# Editing a minibinder against a histidine-containing phosphotransfer protein

The starting design is a 91-residue minibinder that rests two helices against a histidine-containing phosphotransfer protein from Cucurbitaceae. All structures and binding outcomes here are computed, and none has been measured.

Target: MSASTSSSAPAPAPASGSSTASDHPQRHMIRKFIQALREQGFLDDNFNNQMNLHENRNSLATFCGDAEPKLDRVEKLLARETVEFDTVMNLMESLKTNAAGVGGKRLSTACAEMQDLCTDNNAEPLQEAYRKVTWEYYVLRDCFHHILQAERAIQMSSEE

Starting design: GKEELIKGFEELRKKAKEKVKDEQDKQEIVELADLVIDKLKSGKLNIDLFRVYKSMLMDLVENYIDDPDFKDLYEFLQNSPKGVDDKNYLN

A model of the two together, with the target as the first chain:
Amino acid sequence: MSASTSSSAPAPAPASGSSTASDHPQRHMIRKFIQALREQGFLDDNFNNQMNLHENRNSLATFCGDAEPKLDRVEKLLARETVEFDTVMNLMESLKTNAAGVGGKRLSTACAEMQDLCTDNNAEPLQEAYRKVTWEYYVLRDCFHHILQAERAIQMSSEE
Amino acid sequence: GKEELIKGFEELRKKAKEKVKDEQDKQEIVELADLVIDKLKSGKLNIDLFRVYKSMLMDLVENYIDDPDFKDLYEFLQNSPKGVDDKNYLN
């Protein structure tokens, strides 16, 4: 990854360059973090690491803000004496689609598994499936919080 | 347990500050260790995410295992948390 491949500009205009003599340590670490997440299956190719920092902040924060009310509502629906399978399935479809859009493959898969249980009207394993969906959501949220914090630090250092 | 994990990451941070000459490696080890310590103390560290941080730290520390301190710390990382089942948060 020498300086020859993408850009070569030194410090005065921030450009994605292989030069990196003025690289913020967070930039190098965030690239390694994202790569580790991809290698371990937390993020797939739908996660767009080519988006600028502003677009990432909006997209990831919106995903989390939309997801948590849906998870809260599913928890309440599952606590009822009679499970409304169609309503739970529709909420899981929405969360699945949004997770896929941000590259959250594990969460999207967990949502699909829970949908299958709703399609089969199979209430018994539904609590465990919900716990898996919740687990995968909070893992993804923690990953995104890390990425967003690192990108804020990079953005602040480049706004001189 | 959680207390032993915290002590291990604190020792890793200390040795990195003392002995790692490469400023980029030192900063990455210290920041990752600090992050893990903070999340362990708050009870907010998902075991799957811990494995990501562990993997990143092992890759960094591997370059320093000629030093017995870092060899011991590498083994600490390698063995932590051994045998944790299911997707639970570390406590």

The binder's helix 3 supplies much of the interface. Its Leu49, Val52, Tyr53 and Met56 surround target Phe33, while its Asp48 forms a salt bridge with target Arg106. On helix 2, Glu28 pairs with target Lys32, and the binder's loop residues Asn46 and Tyr89 lean against target Trp135.

Each design is made from, and compared with, the best one so far, called the template.

## Glu28Asn + Tyr53Asp

Does Glu28Asn + Tyr53Asp improve binding? Prediction: No, it makes binding much worse.

In the template, Glu28 lies against target Met29 and pairs with Lys32, while binder Tyr53 meets target Phe33 and hydrogen-bonds to His146. The edited binder cannot be placed reliably. Losing either the salt bridge or the aromatic ring could be responsible.

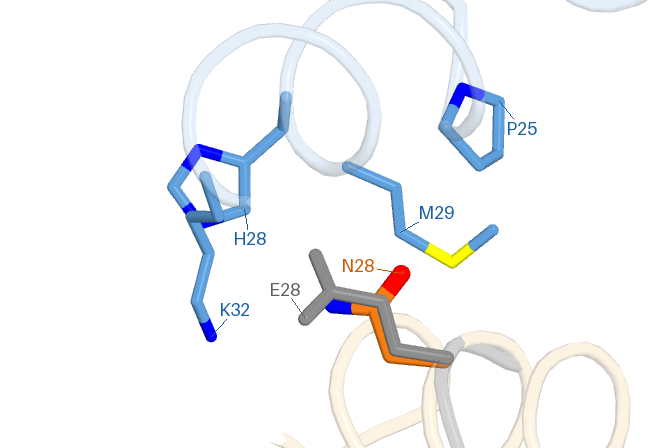
Glu28Asn, overlaid on the template's pose, with the old side chain gray, the new one orange, and target Pro25, His28, Met29 and Lys32 blue. Dashes in these pictures mark polar contacts in a single prediction; some don't hold up in repeat predictions, and the text doesn't count them.

## Glu28Leu

Does Glu28Leu leave affinity intact? Prediction: No, affinity drops sharply.

This edit alone leaves the binder's position uncertain. Leucine could in principle suit target Met29, but it cannot pair with Lys32, which suggests that the glutamate's charge matters.

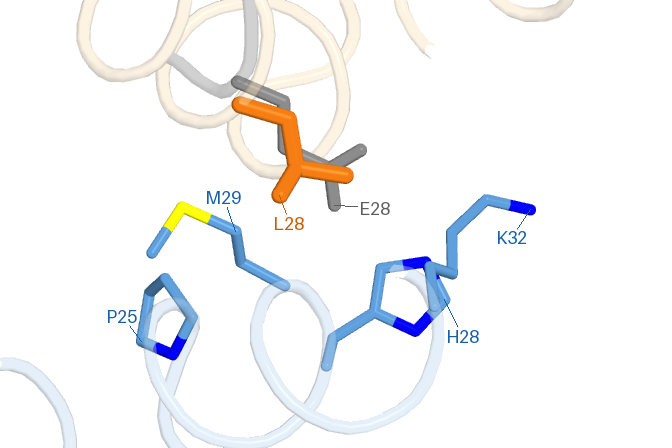
Glu28Leu beside target Pro25, His28, Met29 and Lys32.

## Leu35Asn

Which direction does binding move with Leu35Asn? Prediction: Steeply downward.

Leu35, on helix 2, only grazes target His146, whereas asparagine hydrogen-bonds to it. That added bond does not explain the loss. Perhaps leucine supports the binder's own fold, or the amide is costly to remove from water.

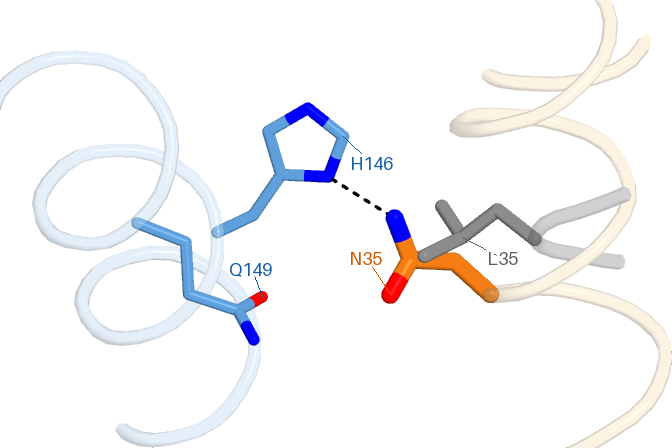
Leu35Asn with target His146 and Gln149.

## Asn46Ser

What's the effect of Asn46Ser on binding? Prediction: Positive.

In the loop before helix 3, Asn46 contacts target Trp135 and Val139. Serine keeps only the Trp135 contact, and binder Arg51 gains a backbone hydrogen bond to target Gln40. The smaller side chain may let helix 3 settle more comfortably. This design becomes the template.

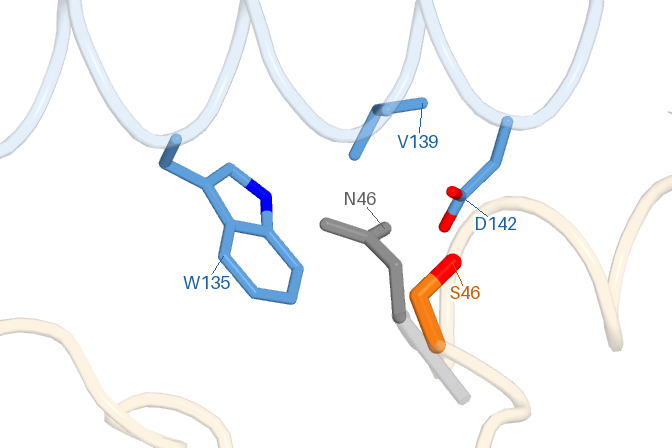
Asn46Ser near target Trp135, Val139 and Asp142.

## Arg51Leu + Val52Gly

Does Arg51Leu + Val52Gly improve binding? Prediction: No, binding is far worse.

The template has Arg51's backbone bond to target Gln40, and its Val52 nestles among target Phe33, Leu37 and Phe42. No dependable arrangement emerges after the edits. Glycine probably empties that hydrophobic patch and loosens helix 3, although Arg51Leu may contribute too.

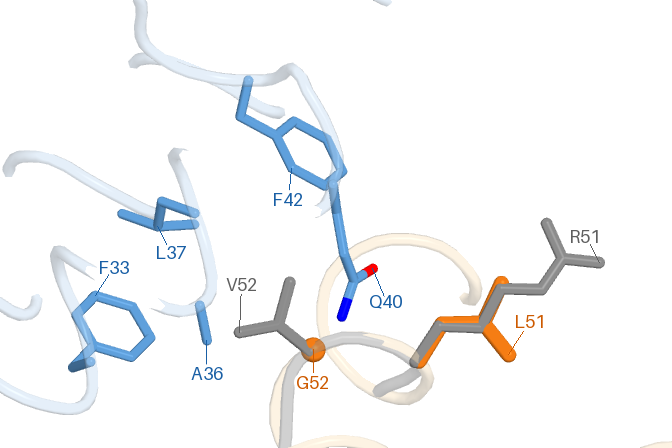
Arg51Leu + Val52Gly, overlaid on the template's pose, with target Phe33, Leu37, Gln40 and Phe42.

## Leu35Tyr + Tyr53Phe

Does affinity survive Leu35Tyr + Tyr53Phe intact? Prediction: No, it falls a long way.

Phe53 still meets target Phe33 but loses tyrosine's packing and hydrogen bond with His146. Binder Tyr35 merely skims target Asp142 and His146. Target Gln40 gains a contact with binder Val52 and loses its bond to Arg51. The missing hydroxyl is a plausible cause, but so is the extra bulk at position 35.

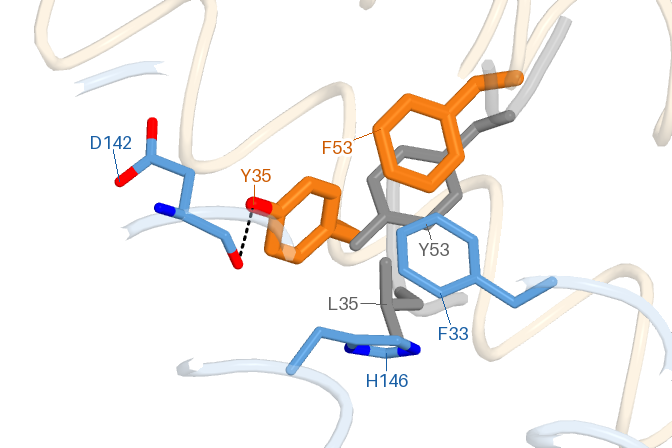
Leu35Tyr + Tyr53Phe with target Phe33, Asp142 and His146.

## Glu23Tyr

Which way does binding move with Glu23Tyr? Prediction: Downward.

Neither side chain at this helix 2 position makes lasting contact with the target, so the contacts do not explain the decline.

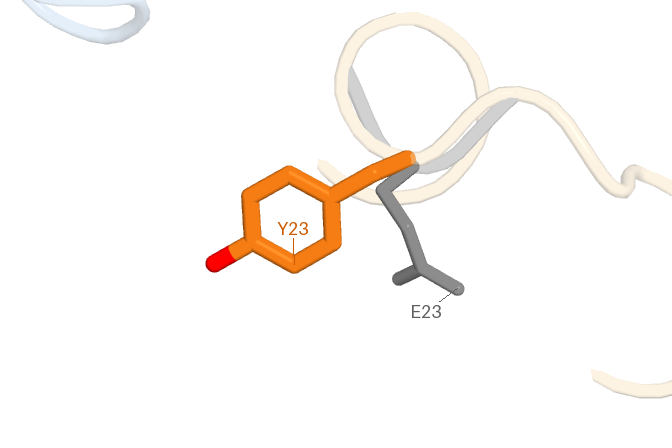
Glu23Tyr, with the template overlaid on the new pose and no target residue near enough to draw.

## Glu31Tyr + Asp48Leu

What's the effect of Glu31Tyr + Asp48Leu on binding? Prediction: Strongly negative.

Glu31, on helix 2, only brushes target Met29. Binder Asp48 does much more: it pairs with target Arg106, hydrogen-bonds to Trp135 and lies against Phe42 and Val139. With both edits, the binder has no convincing placement. Leucine can make neither polar interaction, so it is the likelier cause, though it is not tested alone.

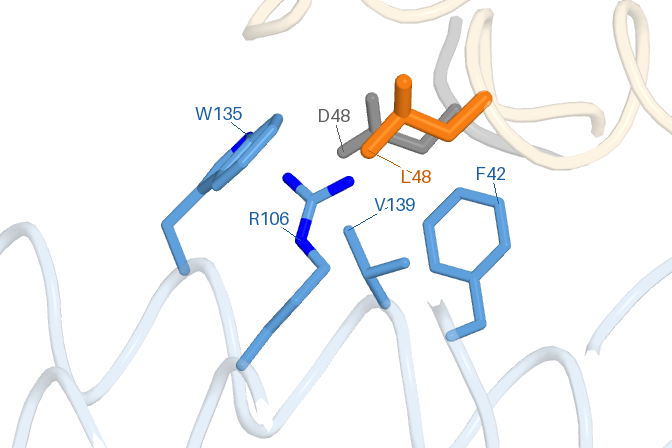
Asp48Leu among target Phe42, Arg106, Trp135 and Val139.

## Gln24Leu + Leu90Pro

Does Gln24Leu + Leu90Pro improve binding? Prediction: No, it makes binding worse.

On helix 2, Gln24 lightly touches target Pro25 and His28, and leucine sits more firmly against His28. In the binder's tail, Pro90 just reaches target Tyr138, where Leu90 has no regular partner. Binder Leu49 gains contact with target Asp142, but the bond from Arg51 to target Gln40 disappears, possibly outweighing the added packing.

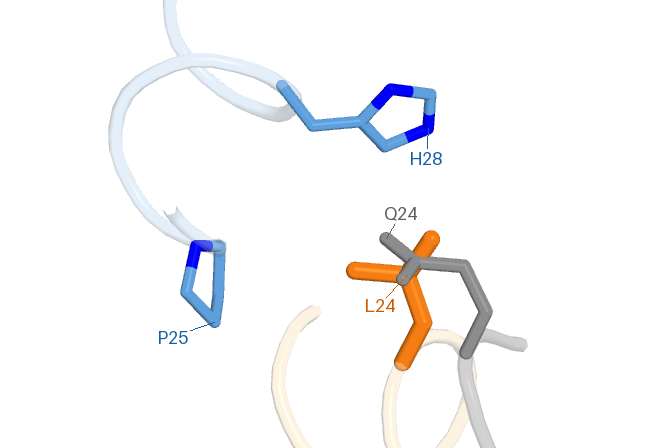
Gln24Leu beside target Pro25 and His28.

## Glu31Met + Leu90Glu

Does Glu31Met + Leu90Glu leave affinity intact? Prediction: No, affinity drops heavily.

Met31 turns a glancing contact with target Met29 into packing against Gln26 and Met29, while binder position 90 stays unengaged. Binder Lys39 gains a salt bridge to target Asp142, and binder Leu49 meets target Asp142 and Cys143. However, Arg51 and Tyr53 lose their hydrogen bonds to target Gln40 and His146, suggesting that helix 3 is less well seated.

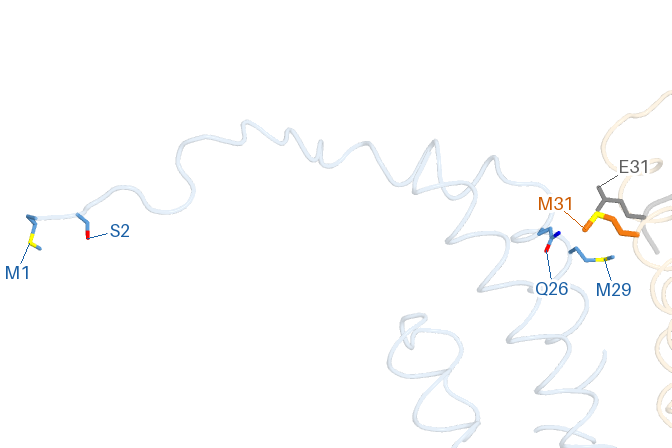
Glu31Met with target Met1, Ser2, Gln26 and Met29.

## Val52Lys

Which direction does binding move with Val52Lys? Prediction: Sharply downward.

Valine fits against target Phe33, Leu37 and Phe42, and with lysine the complex cannot be modelled with confidence. A long, charged side chain is probably costly to bury there. Like the earlier design containing glycine, this points to a need for a compact hydrophobic residue.

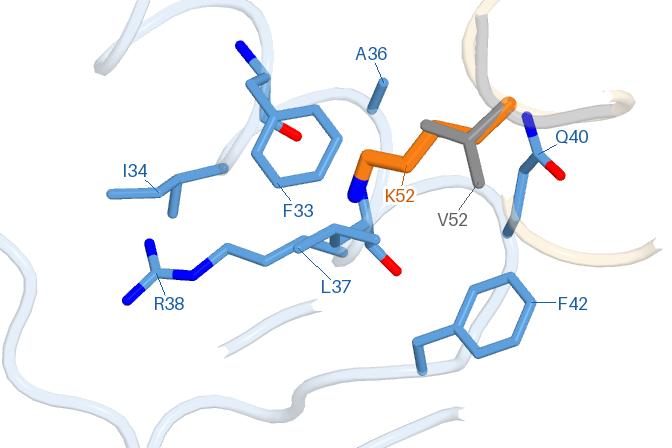
Val52Lys, overlaid on the template's pose, with target residues including Phe33, Leu37 and Phe42.

## Gln27Glu

What's the effect of Gln27Glu on binding? Prediction: Neutral.

Gln27, on helix 2, rests against target Pro25, and the similarly sized glutamate touches it more lightly. Binder Asp48 also comes near the like-charged target Glu136. Neither change appears to matter much, and the template keeps glutamine.

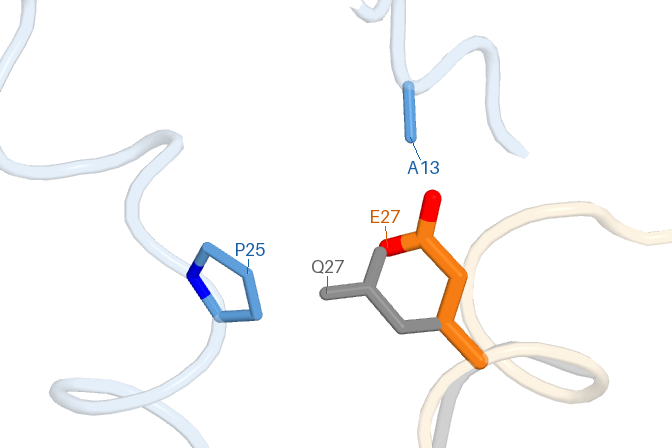
Gln27Glu near target Ala13 and Pro25, with the template overlaid on the new pose.

## Glu23Phe + Glu31Arg

Does Glu23Phe + Glu31Arg improve binding? Prediction: No, it makes binding much worse.

Position 23 still has no consistent partner, and Arg31 gives up glutamate's faint contact with target Met29. The binder shifts. Its Glu28 loses the salt bridge to target Lys32, and its Leu32 and Leu49 leave target Met29 and Phe33, respectively. New contacts, including a salt bridge from binder Lys39 to target Asp142, apparently fail to compensate. The charge reversal may drive the shift, but Glu23Phe cannot be excluded.

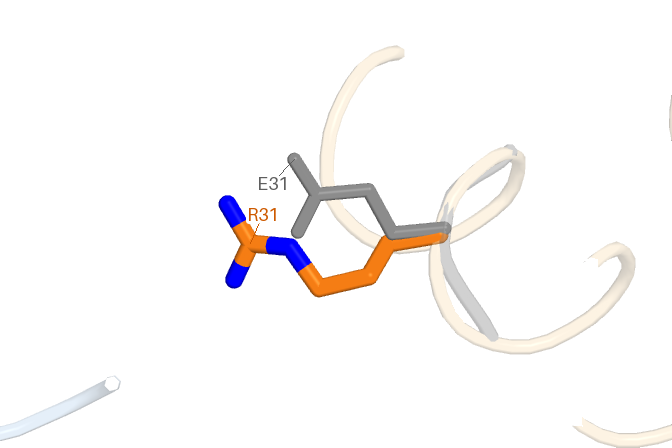
Glu31Arg, with the template overlaid on the new pose and no target residue close enough to show.

## Lys87Tyr + Asn88Ser

Does Lys87Tyr + Asn88Ser leave affinity intact? Prediction: Affinity actually increases, by a large margin.

In the tail loop, Lys87 has no stable hold on the target, whereas tyrosine lies against target Lys132 and Trp135. Binder position 88 only grazes Trp135 before and after. The gain comes despite binder Asp48 approaching the like-charged target Glu136. An aromatic ring suits both tryptophan and lysine's hydrocarbon stem, so the new packing is a plausible explanation, though neither edit is isolated. This design becomes the template.

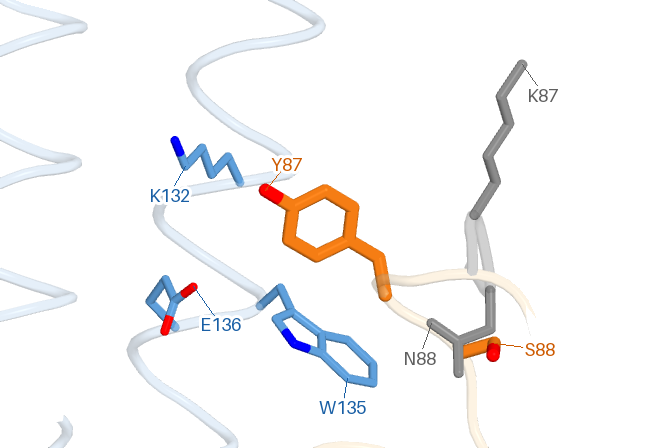
Lys87Tyr + Asn88Ser beside target Lys132, Trp135 and Glu136, with the previous template overlaid on the new pose.

## Leu32Ala + Tyr53Leu

Which way does binding move with Leu32Ala + Tyr53Leu? Prediction: Far downward.

On helix 2, Leu32 contacts target Met29, while alanine only skims target His146. Binder Leu53 keeps target Phe33 but loses His146. The binder shifts, gaining contacts with target Trp135, Val139 and Asp142 while breaking its salt bridge to Lys32 and its hydrogen bonds to His28 and Trp135. Both smaller side chains may remove support for the original seating.

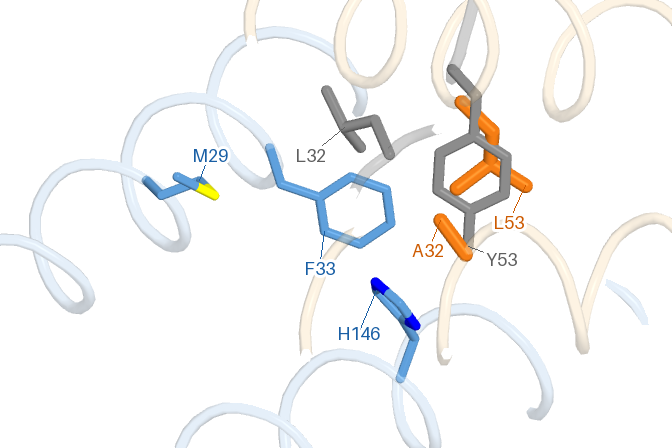
Leu32Ala + Tyr53Leu with target Met29, Phe33 and His146.

## Asn46Ser + Lys87Tyr + Asn88Ser

The best design carries these three loop edits. It has a confidently modelled interface and is predicted to bind far better than the start.

Final design: GKEELIKGFEELRKKAKEKVKDEQDKQEIVELADLVIDKLKSGKLSIDLFRVYKSMLMDLVENYIDDPDFKDLYEFLQNSPKGVDDYSYLN

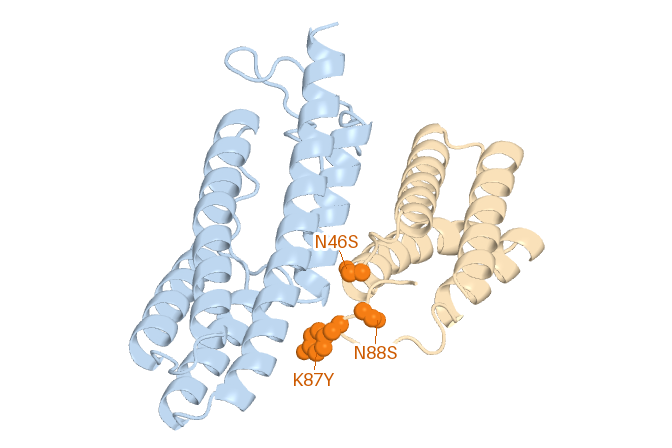
The final complex, with the target pale blue, the binder pale orange and the side chains changed from the start as orange spheres.

## What this target wants

The predictions favor a hydrophobic center on helix 3, with binder Leu49, Val52, Tyr53 and Met56 around target Phe33. Position 52 appears to need a compact nonpolar side chain, and position 53 a tyrosine that can hydrogen-bond to target His146. Acidic residues at binder positions 28 and 48 flank this center, pairing with target Lys32 and Arg106. The evidence for positions 48 and 53 comes only from paired edits.

The predicted gains lie in the loops around target Trp135: a small serine at binder position 46, and Tyr87 together with Ser88, next to the existing Tyr89.

The predictions argue against a charge at position 52, removing the acid at 28, and replacing Leu35 with asparagine. They also discourage trading established interactions for new ones, since every design that gains the salt bridge to target Asp142 loses contacts elsewhere and is expected to bind much worse.